Designing a minibinder against a Nif11 domain-containing protein

A surface that mixes acidic side chains with small, largely nonpolar ones poses a chemical problem: a binder must cover the nonpolar parts without stripping water from charges it cannot compensate. The target here, a Nif11 domain-containing protein from Cyanophyceae, presented such a surface to an 88-residue helical minibinder. Nothing was measured experimentally; all structures and binding effects are computational predictions.

Target sequence: MSDATRLTLEEIQSYQELFKDYPEALDALDLINESDGDLIESANLLAAEAGIEISSRKGEDKDVNILDKLAQKCRSVICDDDFMDDLMSGLLTAGVATLTVSGQIPQAVATPVVIYLTKKGVKIWCQSN

Starting binder sequence: SEEKERAKIRMRKDAIEKYEVRIPELKEELKRAKAELAAAGGESPDVGEKRREVRRLEHMIVNAEALVKIVKELLARSQAKLAALLAQ

At the start, the binder's second helix ran past the target's Y22, P23 and E24, across its A97, T100 and V101, and on to its acidic D82 and D86. The first helix met the target's D80, D82 and V101. Each trial made a mutation in the best design so far, called the parent, and was judged against it.

Following M11L, the first trial, the complex was predicted to be more stable. The methionine, in the binder's first helix, had only brushed the target's S102, whereas leucine brushed V101 as well. A branched, less flexible side chain may have suited this partly nonpolar edge, although such light contacts are a thin explanation. M11L was carried forward.

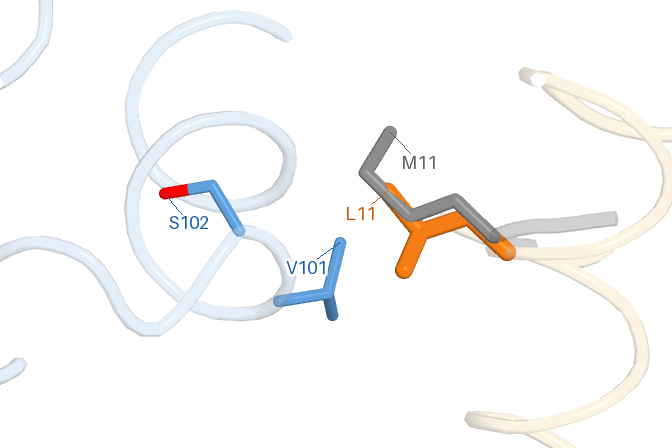
M11L beside the target's V101 and S102, with the old side chain gray, the new one orange and target residues blue. Dashes in these pictures mark polar contacts in a single prediction; the text goes by what most predictions agree on, which may be fewer bonds.

Provided I70W was present, the binder's hold was predicted to tighten. Isoleucine at this second-helix position had rested on the target's A97. Tryptophan kept that contact and reached the target's Y22 and T93, while the binder's L67 drew away from target V101. The broad indole ring probably covered surface that isoleucine could not span. The parent now carried M11L+I70W.

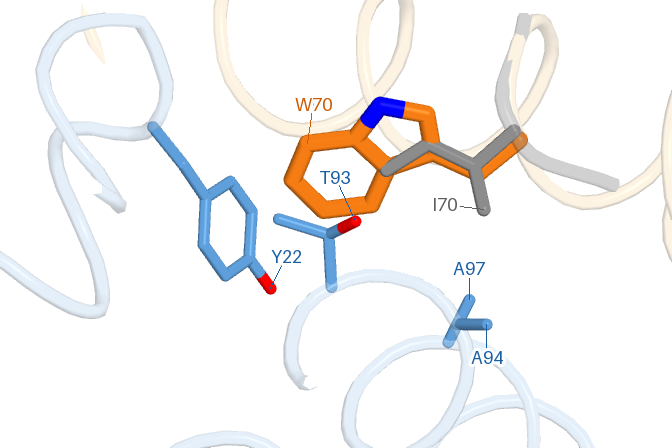
I70W with the target's Y22, T93, A94 and A97.

Bearing L74K, the binder was predicted to bind far less strongly. Leucine, a helical turn beyond the binder's W70, had lightly touched the target's D86, A94, A97 and T98. The variant could not be placed reliably on the target, so its contacts were unknown. Burying a charge among those alanines may have cost more than any pairing with D86 could repay. Leucine stayed.

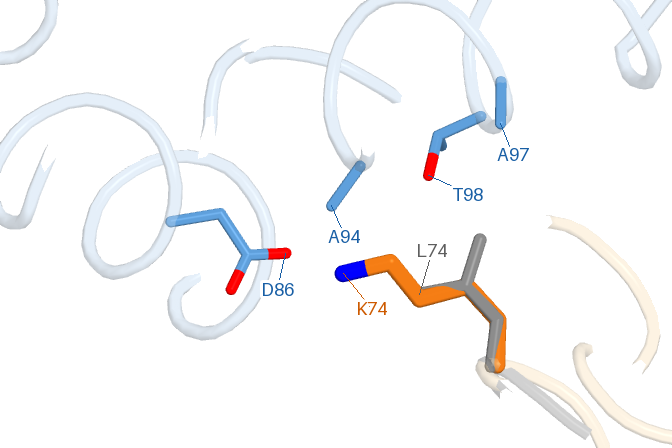
L74K overlaid on the parent's pose, with the target's D86, A94, A97 and T98.

Were the binder to take on A15Y, the expected result would be essentially no change in binding. Alanine and tyrosine at this first-helix position both lay against the target's V101, and in the variant the binder's L74 settled onto target A97. The ring evidently fitted but found no new partner, and the mutation was not kept.

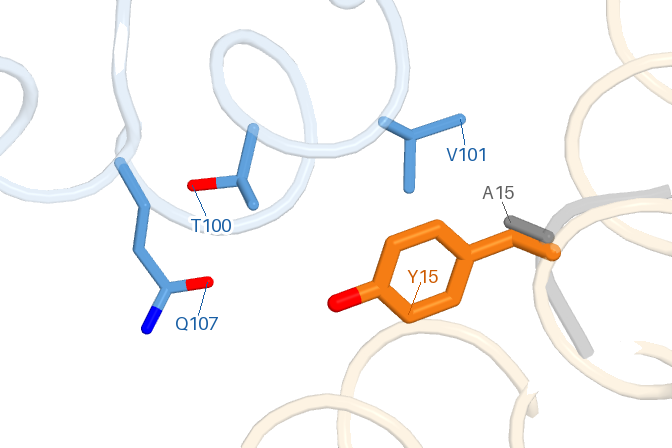
A15Y near the target's T100, V101 and Q107.

With L11M in place, the target was engaged far worse than by the parent, according to the prediction. This reversal of the first mutation removed the light touch on the target's V101 and left only that on S102. The contact change seemed small for so large a loss, but leucine had now been preferred both with and without the binder's W70, and it was retained.

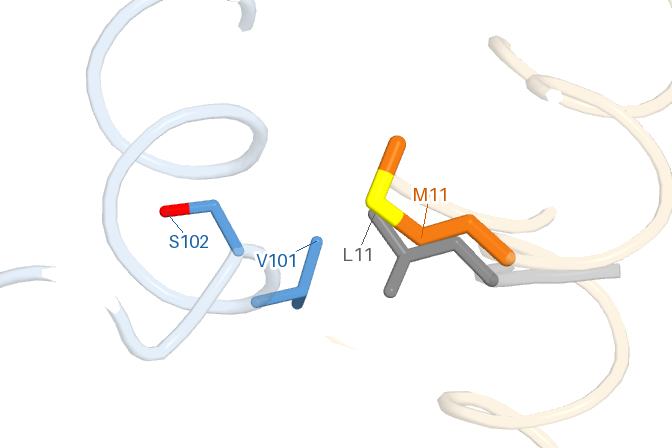
L11M beside the target's V101 and S102.

Following L67V, the modelled complex was far less stable. Leucine in the second helix had bridged the target's Y22, A97 and T100, while valine reached only T100. The binder's N63 also lost its packing against target E24. Although the binder's W70 gained a hydrogen bond to target T93 and contact with A94, these apparently could not offset the shorter side chain. The parent stood.

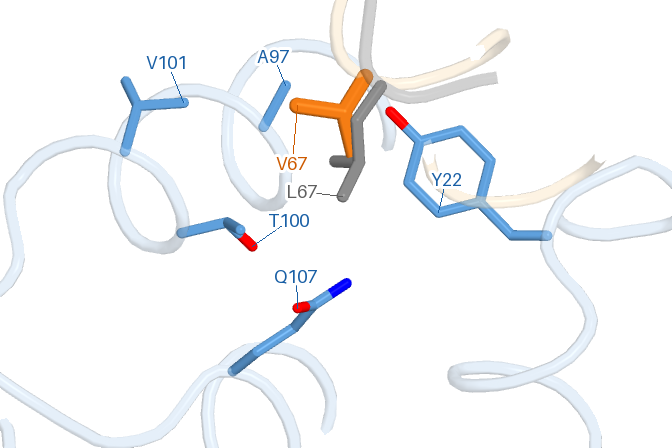
L67V among the target's Y22, A97, T100, V101 and Q107.

Provided L67M was present, the binder's grip was expected to hold about steady. Methionine preserved leucine's contacts with the target's Y22, A97 and T100 and added V101. Set beside the valine result, this suggested that the position needed a nonpolar side chain of sufficient reach. The added contact brought no clear benefit, so leucine remained.

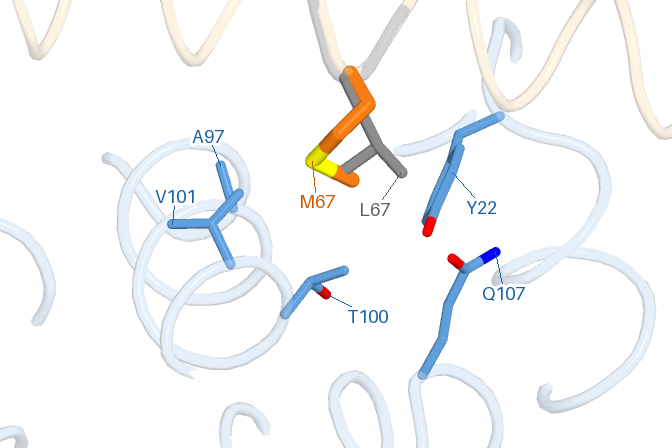
L67M among the target's Y22, A97, T100, V101 and Q107.

Bearing V62L, the binder was computed to bind more strongly. Both side chains, on the second helix, leaned on the target's P23, but with leucine the neighbouring binder residue N63 gained a hydrogen bond to target E24. The longer side chain may have fitted the proline ring better and eased its neighbour into position. The parent became M11L+V62L+I70W.

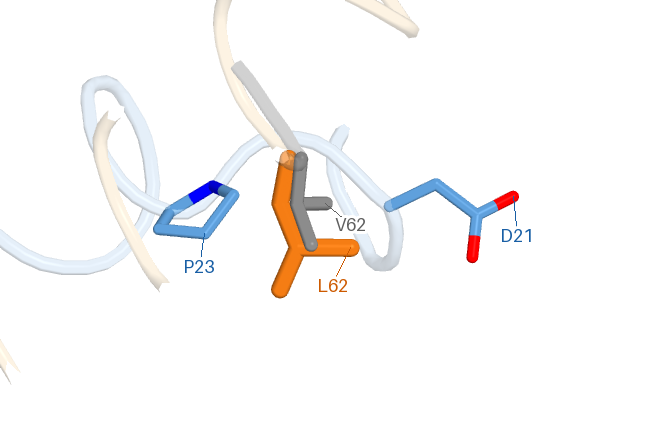
V62L next to the target's D21 and P23.

Were this new parent to take on L67M, predicted binding would be about the same. Methionine met the target's Y22, A97 and T100 just as leucine did, this time without adding V101. The two residues thus looked interchangeable in both backgrounds, and leucine was kept.

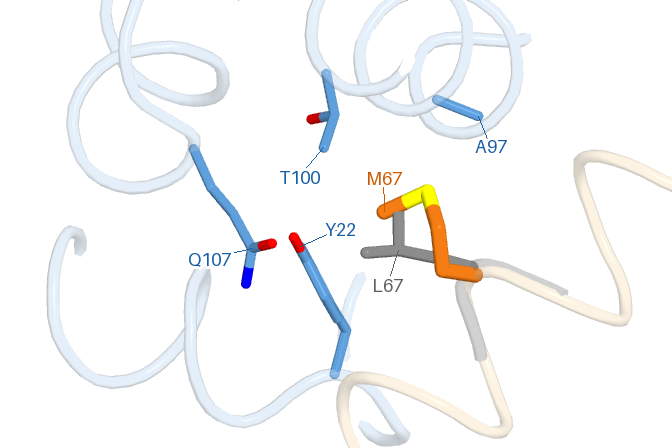
L67M with the target's Y22, A97, T100 and Q107.

With H59N in place, the target was predicted to be engaged about as well as by the parent. Histidine and asparagine at this second-helix position both sat against the target's P23. The histidine's hydrogen bond to target D27, seen in the starting design, was already absent from the parent, which may explain why the ring was dispensable. H59N was not adopted.

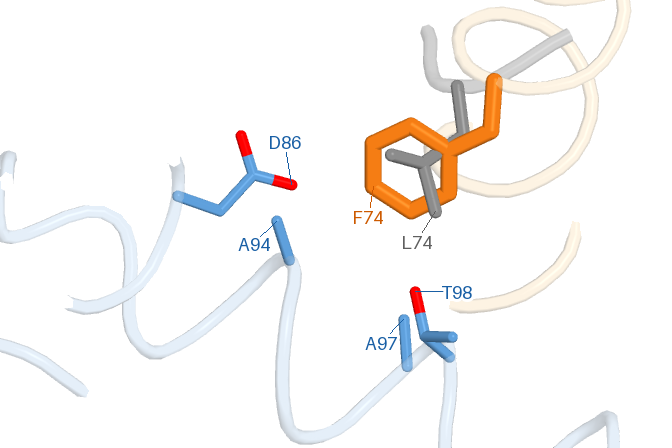
H59N near the target's P23 and D27.

Following L74F, the computed complex was far less stable. Leucine's glancing contacts with the target's D86, A94, A97 and T98 gave way to a complex with no dependable arrangement. Phenylalanine is uncharged, so charge could not explain both this result and that of lysine. More likely the space suited leucine's size and shape, with little room for a longer chain or a rigid ring. Leucine again stayed.

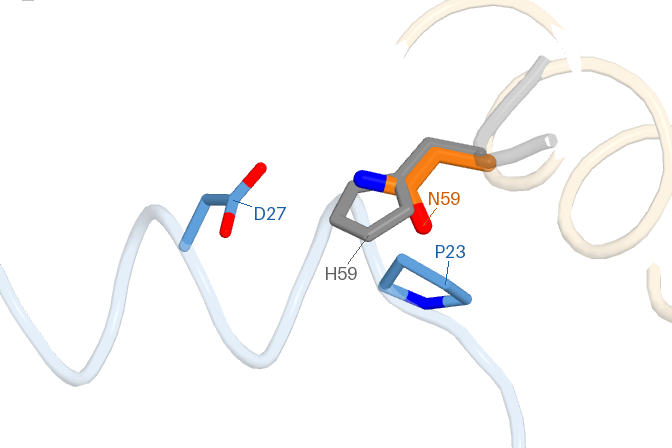
L74F with the target's D86, A94, A97 and T98.

Provided K81H was present, the binder's predicted hold stayed much the same. Lysine, near the end of the second helix, had formed a salt bridge with the target's D82, which histidine merely grazed. A salt bridge at an interface's rim often adds little, since water solvates the separate charges well, and that may have applied here. Lysine was retained.

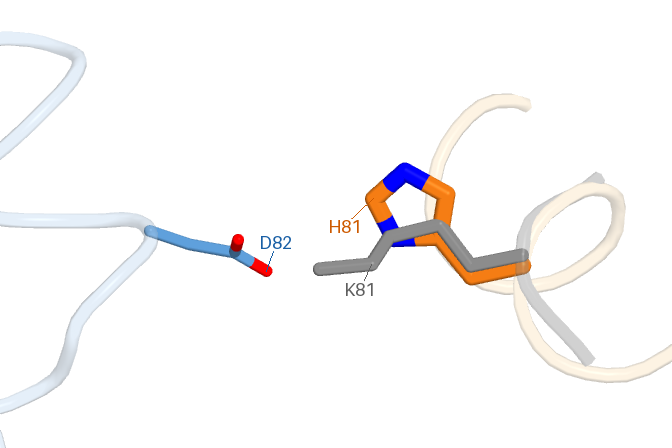
K81H beside the target's D82.

Bearing E5H, the binder was predicted to bind far less strongly. Glutamate, early in the first helix, had sat close to the like-charged D82 of the target, and histidine only skimmed that residue. Elsewhere, the binder's L62 lost its packing on target P23, and its W70 came away from target Y22 and A97, although its H59 regained the hydrogen bond to target D27. The binder seemed to have shifted, for reasons the local contacts did not reveal. Glutamate was kept.

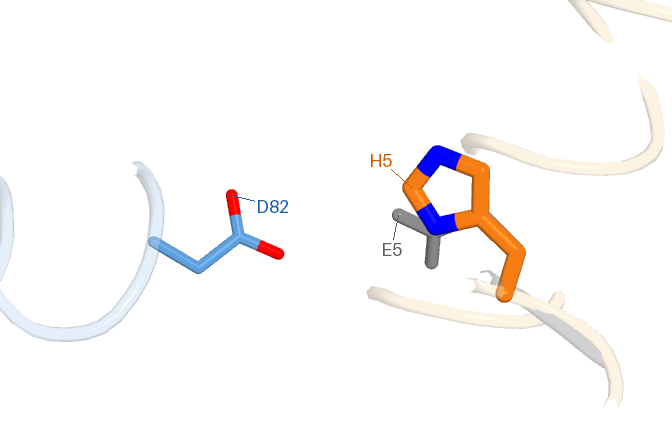
E5H beside the target's D82.

Were the binder to take on E36V, the computed result would be no real change in binding. Neither residue at this first-helix position made lasting contact with the target, so exchanging a charge for a nonpolar group presumably left the interface undisturbed. The mutation was set aside.

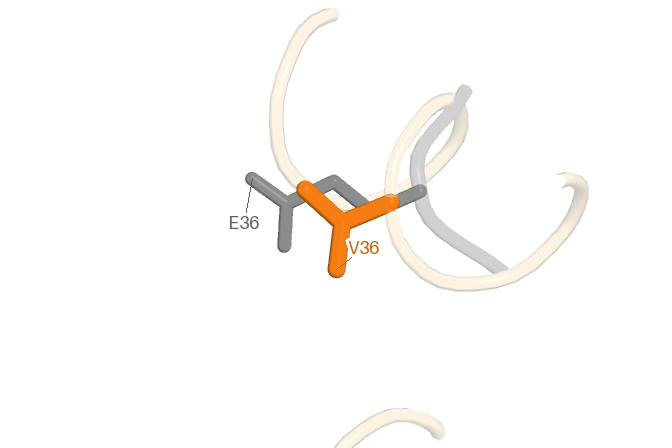
E36V, with no target residue close enough to be drawn.

With W70T in place, modelled engagement of the target was worse than the parent's. Threonine still touched the target's A97 and made a hydrogen bond to its Y22, as did the backbone of the binder's A66. However, the indole's packing against target Y22 and T93 was gone, and the binder's N63 no longer lay against Y22. The new hydrogen bonds apparently did not repay the lost surface, and tryptophan stayed.

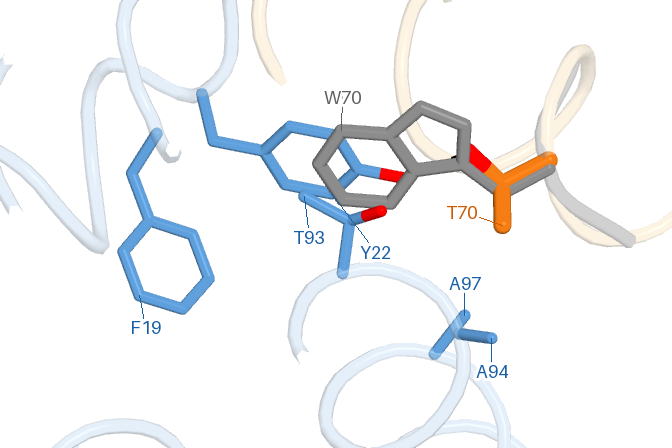
W70T among the target's F19, Y22, T93, A94 and A97.

Following R77N, the complex was predicted to be far less stable. Arginine had reached from the second helix to form a salt bridge with the target's D86, whereas the short, neutral asparagine found no consistent partner. This bridge lay nearer the nonpolar centre than that of the binder's K81, and may have mattered more because it was better shielded from water. Arginine remained.

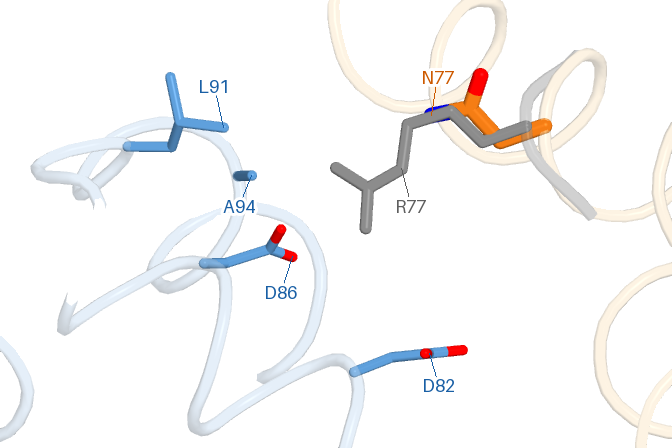
R77N with the target's D82, D86, L91 and A94.

Provided K81Q was present, the binder's grip was expected to be about unchanged. Glutamine gave up the salt bridge to the target's D82 and kept only a faint touch, as histidine had. Together the two replacements suggested that this bridge contributed little. The parent was left as it was.

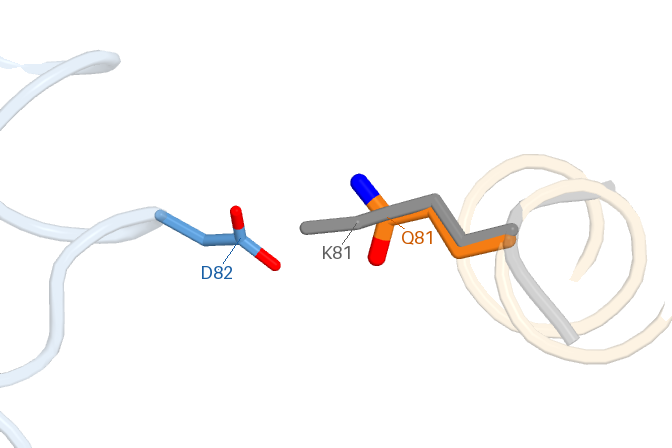
K81Q beside the target's D82.

Bearing N63M, the binder was computed to bind far less strongly. Asparagine in the second helix had nestled against the target's Y22, P23 and E24, hydrogen bonding to both the backbone and the side chain of E24. The variant had no reliable placement on the target. Methionine cannot reproduce an amide's hydrogen bonds, which probably contributed, though its extra length may also have interfered. Asparagine was kept.

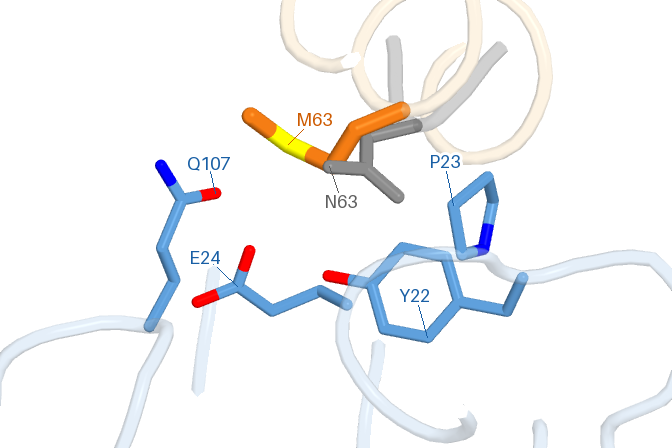
N63M with the target's Y22, P23, E24 and Q107.

The best design overall was M11L+V62L+I70W, which had a confidently modelled interface and was predicted to bind far better than the starting design.

Final binder sequence: SEEKERAKIRLRKDAIEKYEVRIPELKEELKRAKAELAAAGGESPDVGEKRREVRRLEHMILNAEALVKWVKELLARSQAKLAALLAQ

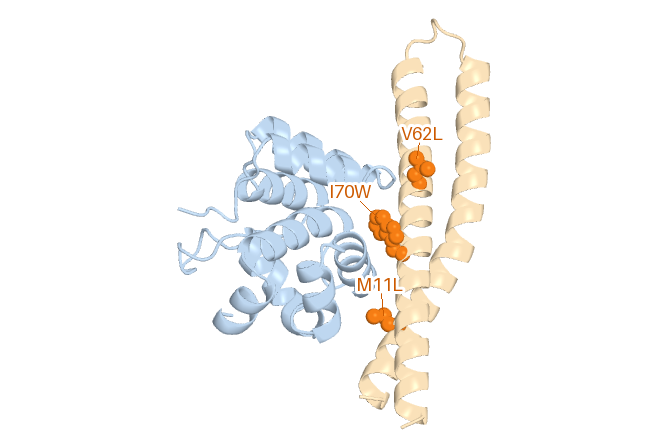
The whole final complex, with the target pale blue, the binder pale orange and the side chains from M11L+V62L+I70W as orange spheres.

For this target, the predictions favored a well-fitted nonpolar face on the binder's second helix. That meant leucine at 62 against the target's P23, leucine or methionine at 67 reaching its Y22, A97 and T100, and tryptophan at 70 spanning its Y22, T93 and A97. They also favored leucine at binder positions 11 and 74, however light those contacts looked. Flanking the nonpolar centre, they favored asparagine at 63 to hydrogen bond with the target's E24 and arginine at 77 to pair with its D86.

Binder positions 15, 36, 59 and 81 tolerated the replacements tried, without predicted gain. The predictions argued against shrinking 67 or 70, putting lysine or phenylalanine at 74, placing methionine at 11 or 63, or shortening and neutralizing 77. They also favored glutamate over histidine at binder position 5, despite its nearness to the target's D82.